Interviewer: The target comes from a transcription factor domain-containing protein of Penicillium digitatum: MIVSIVSAMMRYCVMAQLHLAESEPQVPNPTFSLEIQTRRRVFWSAYALDRFISWIYHIPNNIIDEHISVEVIHFSITQH

The starting design is an antibody Fv: VH: QVQLQQSGAELVKPGASVKLSCKASGYTSILSFMNWVRQRPEQGLEWIGWIYDRLGVTQYNEKFKGKATLTTDTSSSTAYMQLSRLTSEDSAVYFCARLDLLLRTWYWGQGTLVTVSA VL: DIVMTQSPATLSVTPGDRVSLSCRASQSIRFDLHWYQQKSHESPRLLIKYATILVSGIPSRFSGSGSGSDFTLSINSVEPEDVGVYYCQNEYSPTLTFGAGTKLELK

A model of the two together, with the target as the first chain:
Amino acid sequence: MIVSIVSAMMRYCVMAQLHLAESEPQVPNPTFSLEIQTRRRVFWSAYALDRFISWIYHIPNNIIDEHISVEVIHFSITQH
Amino acid sequence: QVQLQQSGAELVKPGASVKLSCKASGYTSILSFMNWVRQRPEQGLEWIGWIYDRLGVTQYNEKFKGKATLTTDTSSSTAYMQLSRLTSEDSAVYFCARLDLLLRTWYWGQGTLVTVSA
Amino acid sequence: DIVMTQSPATLSVTPGDRVSLSCRASQSIRFDLHWYQQKSHESPRLLIKYATILVSGIPSRFSGSGSGSDFTLSINSVEPEDVGVYYCQNEYSPTLTFGAGTKLELK
């Protein structure tokens, strides 16, 4: 169940091209674009779950890093 | 960069419990885990377990199940390890160490000495 | 659990020696192996990650090789500051076990 859900999430992200920087709207300030930041958070959340579940269950990742061009989002430990 | 600050040394009696803390600061990826490692005097490193604070999921070394309990408090960015029913064999330095699976690196705390003495 | 077996337990060396430390896993762990150095009264220091990747800031005399179940940490010219204990650690399994360590000491 969980493995199938995580795989479907990643597949939806790929179909929507959320893994690709070139799919993002061209705007002057991407940092302040709600749409761009939402796209990036959705992708990287799905990516993190995919990597975690793949590690726990010893299965292949659903996406390889070489196919990803969207900018990484970092999280502050002290600023939730 | 992540910095890990561990709580101070503990001197406790056999049979007691102790709760060690590890406060994290800095920036990580979404996929990072707090690990705990024991090192008894003149002995090697023993992995105790990890906790994934975002989901509350834990993994324990079977040797430490029932001995160690891992928790977190996300509001204070602090991980905890409670050690129960202490004996002299639990006297050791305890490290916290953060694994970041996406950044593919490890960060280590300075260690906390626990001495169990009658 | 994956058992990590390090050899030798102790290695006595003279500065300038080329040395190799062995780590063997009880099953294939691909490249998911790390090497640490621990000096007296210090936290472990990550030297090599994922079997072969030298960590930034670590001297180039350190290198790692191997994959699968057999791994080697090499120091091509030992310096006095390299004294300490060296540990390997698996990351292939979520049970992140260490080897028992190899103590590097001067003759």

How does it sit on the target?

Designer: Its heavy-chain Phe33, Trp50 and Tyr52 gather around a hydrophobic helical patch formed by target Phe52, Trp55 and Ile56. The light chain meets target Trp55, Ile56 and His58, while CDR-H1 runs alongside target Phe75 to Ile77. Numbering is sequential along each chain. All structures and binding effects here are model predictions, not experimental findings.

Interviewer: Round 1 combines heavy-chain p.Gly26Gln and p.Phe33Val with light-chain p.Pro94Phe. What happens?

Designer: Heavy-chain Gly26 makes a backbone hydrogen bond with target Ile77, heavy-chain Phe33 rests on target Phe52 and Trp55, and light-chain Pro94 meets target Trp55 and Ile56. The variant ranks lower, so the start remains the current lead. No reliable pose emerges. Losing an aromatic ring may hurt, but the substitutions cannot be judged separately.

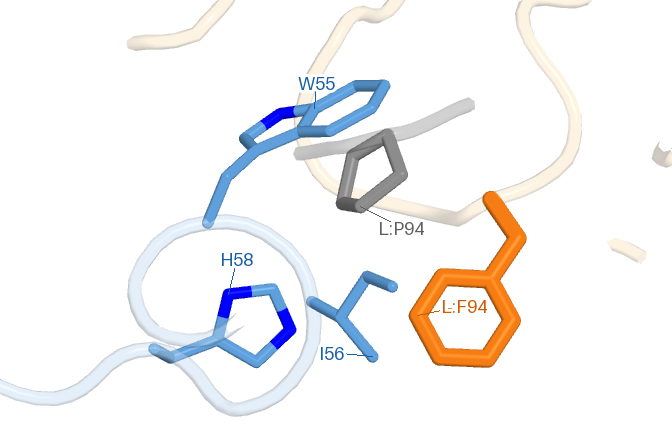
Light-chain p.Pro94Phe, with the old side chain gray, the new one orange, and target Trp55, Ile56 and His58 blue. Dashes in these pictures mark polar contacts in a single prediction; the text follows the consensus of the predictions, so the two can differ.

Interviewer: What about round 2, with heavy-chain p.Ile30Leu, p.Leu31Asn and p.Leu102Ile?

Designer: In CDR-H1, Ile30 touches target Ser45, Ala48 and Phe75, and Leu31 touches target Ala48, Arg51 and Phe52. In CDR-H3, Leu102 meets target Tyr47 and Arg51. This design ranks higher and becomes the current lead. Leu30 trades target Ala48 for Arg41, Trp44 and Ile73, Asn31 keeps only target Ala48, and Ile102 lies against target Trp44, Tyr47 and Val72. Heavy-chain Leu55 also gains target Leu49 and Phe52. The redistributed packing may fit the helix better, despite some losses elsewhere.

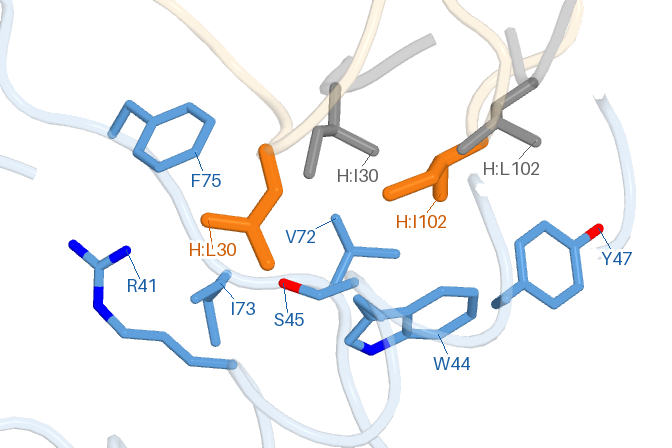
Heavy-chain p.Ile30Leu and p.Leu102Ile with target Trp44, Ser45, Tyr47, Val72 and Phe75.

Interviewer: Round 3 brings heavy-chain p.Ser29Phe and p.Asn31Leu.

Designer: Ser29 grazes target Val72, Ile73 and Phe75, while Asn31 sits on target Ala48. The pair is predicted to diminish binding and is dropped. Phe29 presses against target Val72, Ile73 and His74, and Leu31 regains its original contacts. However, heavy-chain Leu30 loses target Arg41 and Ile73, and heavy-chain Trp50 loses target Phe52. The added bulk may come at its neighbours' expense.

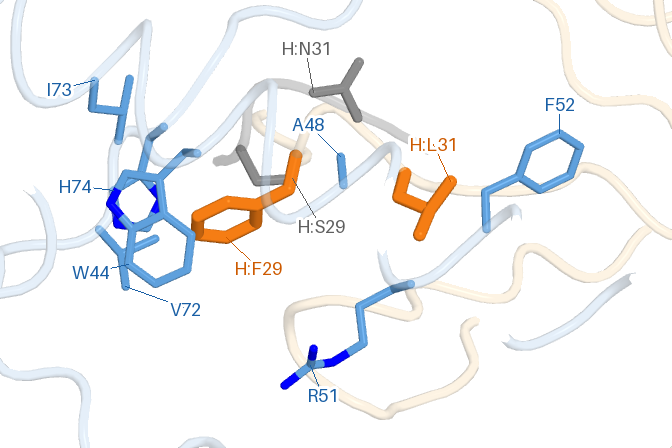
Heavy-chain p.Asn31Leu and p.Ser29Phe with target Ala48, Arg51, Phe52 and Val72 to His74.

Interviewer: How does round 4 go, with heavy-chain p.Tyr52Ile and light-chain p.Pro94Phe?

Designer: Tyr52 in CDR-H2 contacts target Phe52, and Pro94 in CDR-L3 contacts target Trp55 and Ile56. The variant ranks far lower and cannot be placed confidently. Both designs carrying light-chain Phe94 lose ground, which suggests crowding, though each also removes a heavy-chain aromatic.

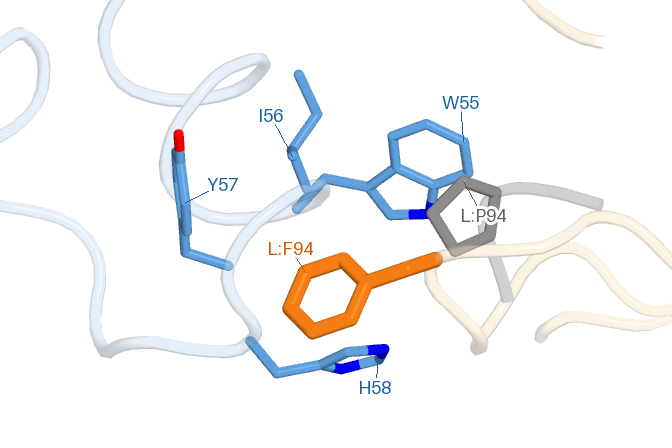
Light-chain p.Pro94Phe with target Trp55, Ile56, Tyr57 and His58.

Interviewer: Round 5 is light-chain p.Pro94Gln alone.

Designer: That proline lies against target Trp55 and Ile56. Replacing it is predicted to boost binding greatly, and Gln94 joins the current lead. It keeps both contacts and adds a hydrogen bond to the backbone of target Ile56. Proline cannot donate such a bond, so this plausibly explains the gain. Elsewhere, heavy-chain Arg54 gains a hydrogen bond to target Ser45, and heavy-chain Leu30 loses target Arg41.

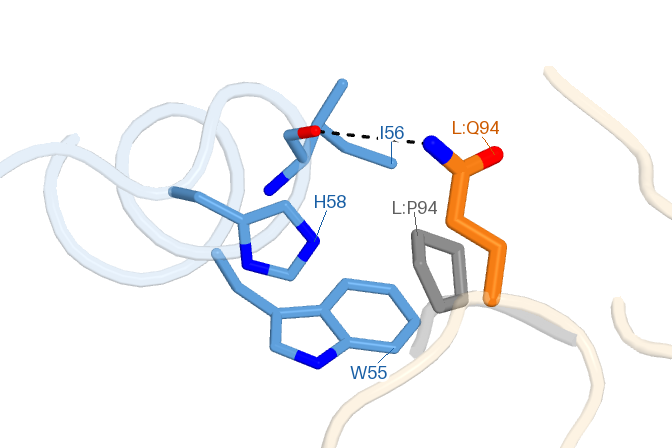
Light-chain p.Pro94Gln with target Trp55, Ile56 and His58.

Interviewer: And heavy-chain p.Trp50Gln with light-chain p.Tyr92Ile, in round 6?

Designer: Trp50 spans target Phe52, Trp55 and Ile56, while Tyr92 leans on target His58. By the model, this variant is far less likely to bind, and its pose is uncertain. Glutamine probably cannot cover the hydrophobic patch as tryptophan does, although the lost tyrosine may matter too.

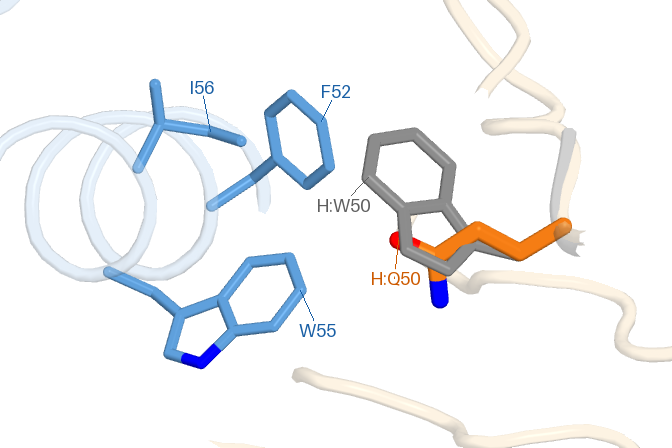
Heavy-chain p.Trp50Gln, laid onto the earlier pose, with target Phe52, Trp55 and Ile56.

Interviewer: Round 7 has heavy-chain p.Leu55Ile, plus light-chain p.Tyr92His and p.Gln94Val.

Designer: Leu55 touches target Leu49 and Phe52, Tyr92 touches target His58, and Gln94 meets target Trp55 and hydrogen-bonds to target Ile56. The combination ranks far lower, with no dependable pose. Valine's side chain cannot make that hydrogen bond, which is one possible cause.

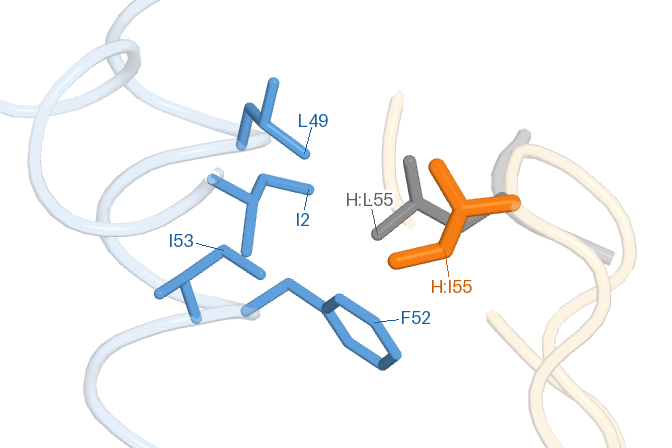
Heavy-chain p.Leu55Ile with target Ile2, Leu49, Phe52 and Ile53.

Interviewer: What comes of heavy-chain p.Trp50Glu, p.Tyr52Lys and p.Arg104Phe in round 8?

Designer: Trp50 covers target Phe52, Trp55 and Ile56, Tyr52 shares target Phe52, and Arg104 brushes target Arg51. Predicted binding diminishes sharply, and the model finds no convincing placement. Putting charges where aromatics meet a hydrophobic surface is probably costly, since charged groups resist shedding water.

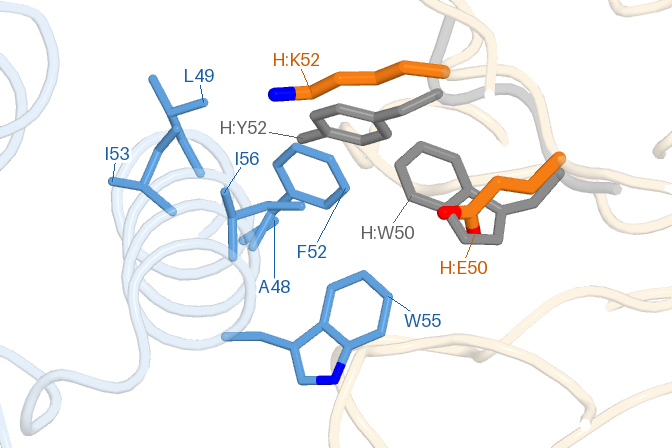
Heavy-chain p.Trp50Glu and p.Tyr52Lys, laid onto the earlier pose, with target Leu49, Phe52, Trp55 and Ile56.

Interviewer: Round 9 makes heavy-chain p.Asp53Pro and p.Leu99Asn.

Designer: Neither Asp53 in CDR-H2 nor Leu99 in CDR-H3 touches the target consistently. The variant is more likely to bind, by the model, and both substitutions enter the current lead. The new residues make no steady contact either, but heavy-chain Val57 and Leu101 now reach target Phe52. An indirect effect on loop shape is plausible.

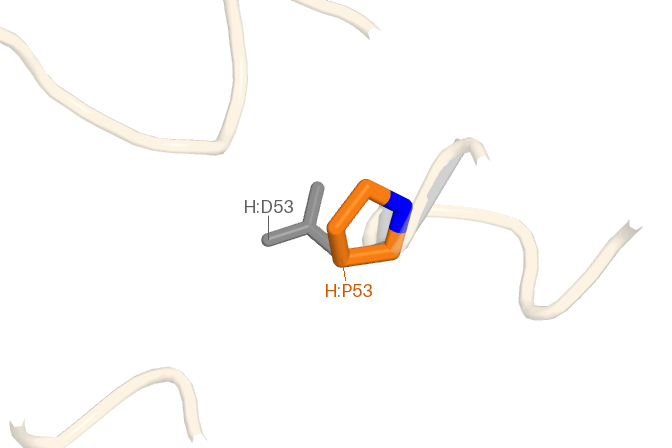
Heavy-chain p.Asp53Pro, with no target residue close enough to draw.

Interviewer: What about round 10, heavy-chain p.Asn31Gly and p.Ile102Phe?

Designer: Asn31 rests on target Ala48, and Ile102 now on target Trp44 and Val72. This design ranks far lower. The pose shifts, Gly31 hardly reaches target Ala48, and Phe102 exchanges target Val72 for Tyr47. Heavy-chain Arg54 loses a hydrogen bond to target Ser45, and heavy-chain Val57 leaves target Phe52. Shrinking one side chain while enlarging another may tilt the binder.

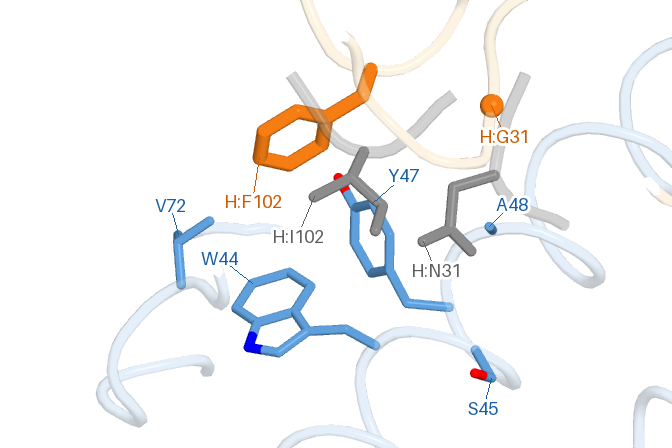
Heavy-chain p.Ile102Phe and p.Asn31Gly with target Trp44, Tyr47, Ala48 and Val72.

Interviewer: Round 11 is heavy-chain p.Val57Phe.

Designer: Val57, in CDR-H2, contacts target Phe52. The ranking is about level, so valine stays. Phenylalanine meets the same residue, suggesting there is room for a ring but little to gain from it.

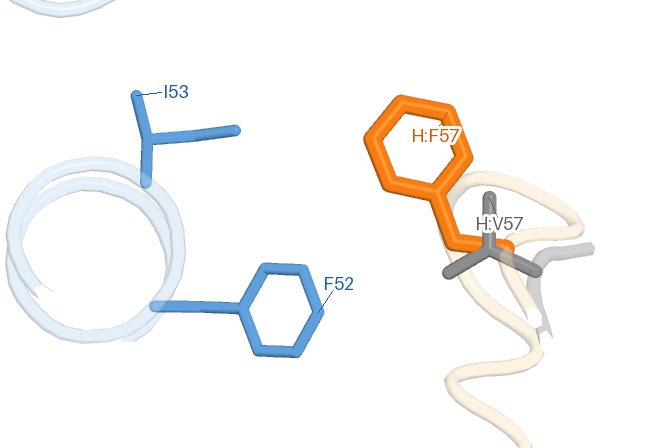
Heavy-chain p.Val57Phe with target Phe52 and Ile53.

Interviewer: And heavy-chain p.Leu101Trp, in round 12?

Designer: Leu101, in CDR-H3, nestles against target Ala48, Arg51 and Phe52. The substitution is predicted to diminish binding greatly. Tryptophan reaches target Trp55 but gives up Ala48. A potentially repulsive approach between heavy-chain Arg104 and target Arg51 disappears, without rescuing the design. The large ring probably fits this spot less well than leucine.

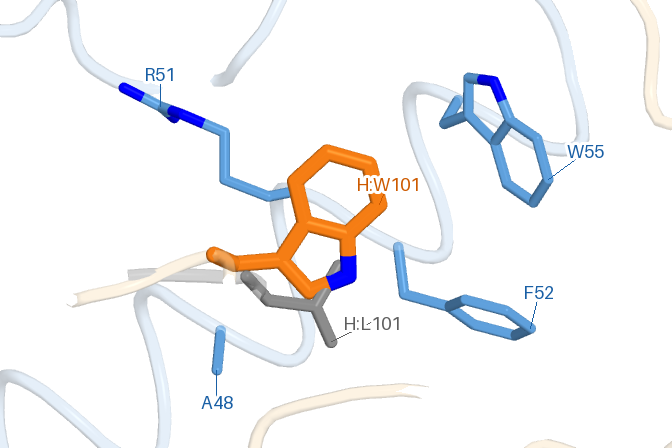
Heavy-chain p.Leu101Trp with target Ala48, Arg51, Phe52 and Trp55.

Interviewer: Round 13 combines heavy-chain p.Arg54Asn and p.Ile102Trp with light-chain p.Leu96Asp.

Designer: Arg54 hydrogen-bonds to target Ser45 and touches target Leu49, Ile102 meets target Trp44 and Val72, and Leu96 meets target Trp55. The result ranks far lower and lacks a trustworthy pose. Shorter reach, extra bulk and a charge beside the hydrophobic patch could each contribute.

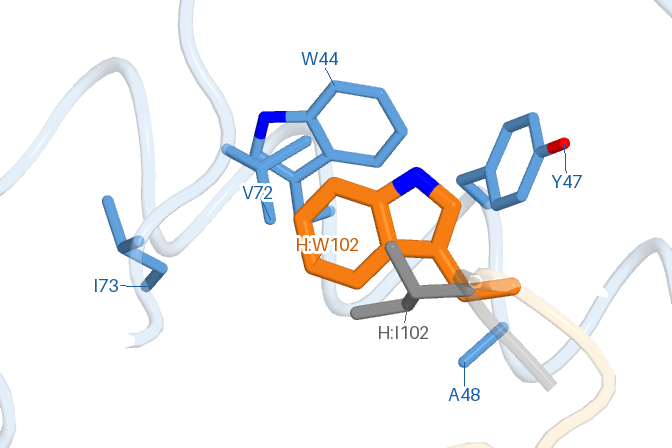
Heavy-chain p.Ile102Trp, laid onto the earlier pose, with target Trp44, Tyr47 and Val72.

Interviewer: How do heavy-chain p.Gly26Pro and p.Leu30Ile fare in round 14?

Designer: By now, Gly26 only skims target His80, and Leu30 target Ala48. Predicted binding is essentially unchanged, and neither substitution is kept. Pro26 grazes target Phe75 and Ile30 grazes target Ser45, so both positions appear peripheral at this stage.

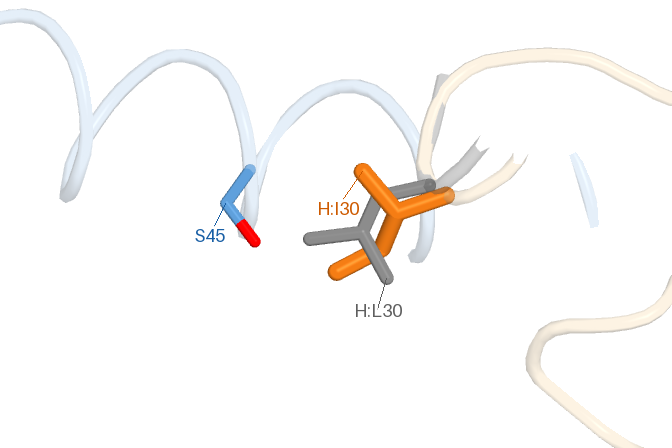
Heavy-chain p.Leu30Ile with target Ser45.

Interviewer: Round 15 brings heavy-chain p.Tyr52Phe and p.Leu103Ile.

Designer: Tyr52 lies on target Phe52, while Leu103 brushes target Val72. The variant ranks alongside the current lead, which stays. The new phenylalanine contacts target Leu49 and Phe52, and Ile103 remains marginal. The tyrosine's hydroxyl seems dispensable when the ring is retained.

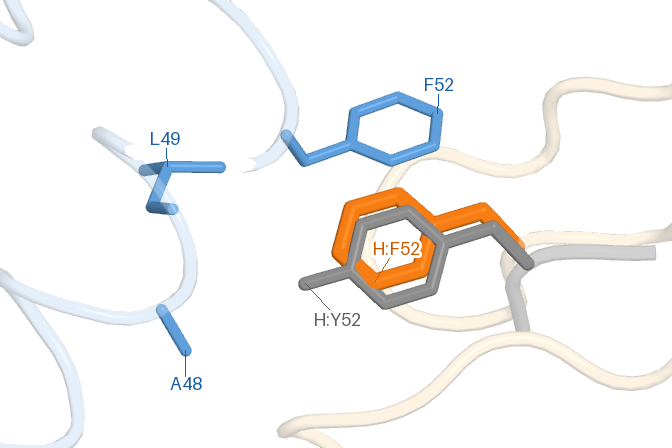
Heavy-chain p.Tyr52Phe with target Ala48, Leu49 and Phe52.

Interviewer: What does light-chain p.Tyr92Phe do in round 16?

Designer: Tyr92 rests against target His58. The variant is about as likely to bind, by the model, and is not adopted. Phenylalanine preserves the contact, so the ring probably does the work here too.

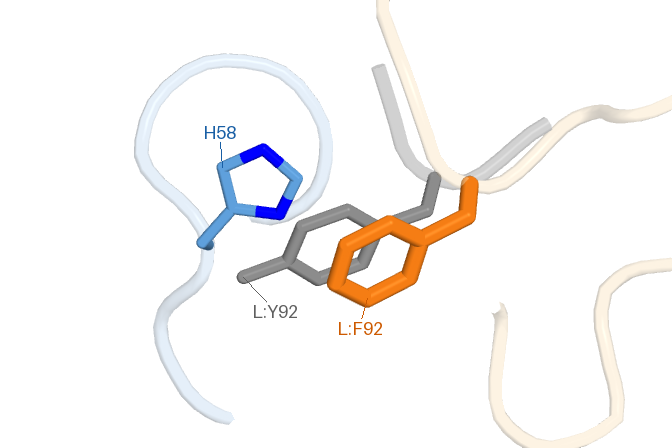
Light-chain p.Tyr92Phe with target His58.

Interviewer: Round 17 pairs heavy-chain p.Phe33Met and p.Arg54Lys.

Designer: Phe33 touches target Phe52 and Trp55. Arg54 hydrogen-bonds to the backbone and side chain of target Ser45 and lies along target Leu49. The ranking hardly moves, leaving the current lead in place. Both replacements retain those contacts, though heavy-chain Leu101 loses target Phe52. Methionine apparently supplies enough hydrophobic surface, and lysine a similarly long hydrogen-bond donor.

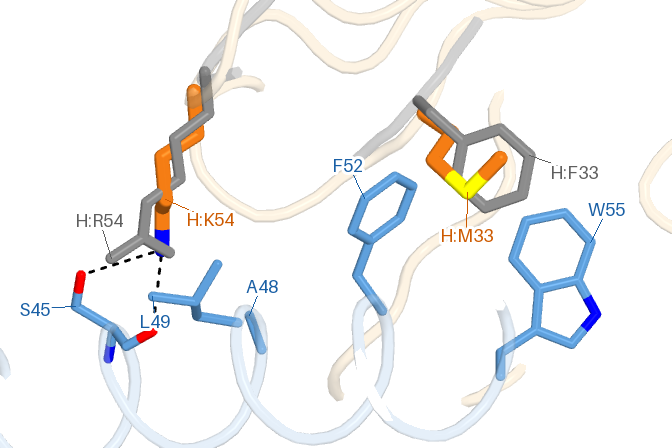
Heavy-chain p.Arg54Lys and p.Phe33Met with target Ser45, Leu49, Phe52 and Trp55.

Interviewer: Which design is best overall?

Designer: The one from round 9: VH: QVQLQQSGAELVKPGASVKLSCKASGYTSLNSFMNWVRQRPEQGLEWIGWIYPRLGVTQYNEKFKGKATLTTDTSSSTAYMQLSRLTSEDSAVYFCARNDLILRTWYWGQGTLVTVSA VL: DIVMTQSPATLSVTPGDRVSLSCRASQSIRFDLHWYQQKSHESPRLLIKYATILVSGIPSRFSGSGSGSDFTLSINSVEPEDVGVYYCQNEYSQTLTFGAGTKLELK

It carries heavy-chain p.Ile30Leu, p.Leu31Asn, p.Asp53Pro, p.Leu99Asn and p.Leu102Ile, plus light-chain p.Pro94Gln. It ranks far higher than the start, and its interface is predicted with confidence.

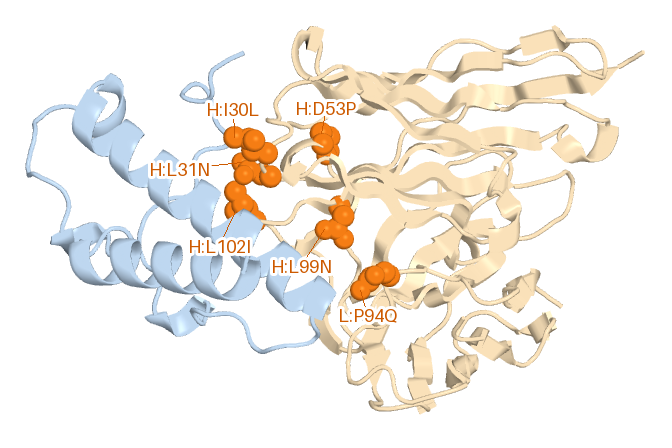
The final complex, with the target pale blue, the binder pale orange, and side chains that differ from the start as orange spheres.

Interviewer: So what does this target want from a binder?

Designer: The predictions favor hydrophobic cover over target Phe52, Trp55 and Ile56. That comes from heavy-chain Trp50, an aromatic at heavy-chain 52, phenylalanine or methionine at heavy-chain 33, and leucines at heavy-chain 55 and light-chain 96. They also favor medium aliphatic side chains at heavy-chain 101 and 102, near target Ala48 and Trp44, and a ring at light-chain 92 against target His58.

Around that core, they favor hydrogen-bond donors. Light-chain Gln94, reaching the backbone of target Ile56, is the only gain traced to a single substitution, and arginine or lysine at heavy-chain 54 serves target Ser45. The predictions disfavor tryptophan at heavy-chain 101. Less certainly, because those substitutions come in combinations, they argue against charges on the hydrophobic patch and large rings at heavy-chain 102 or light-chain 94.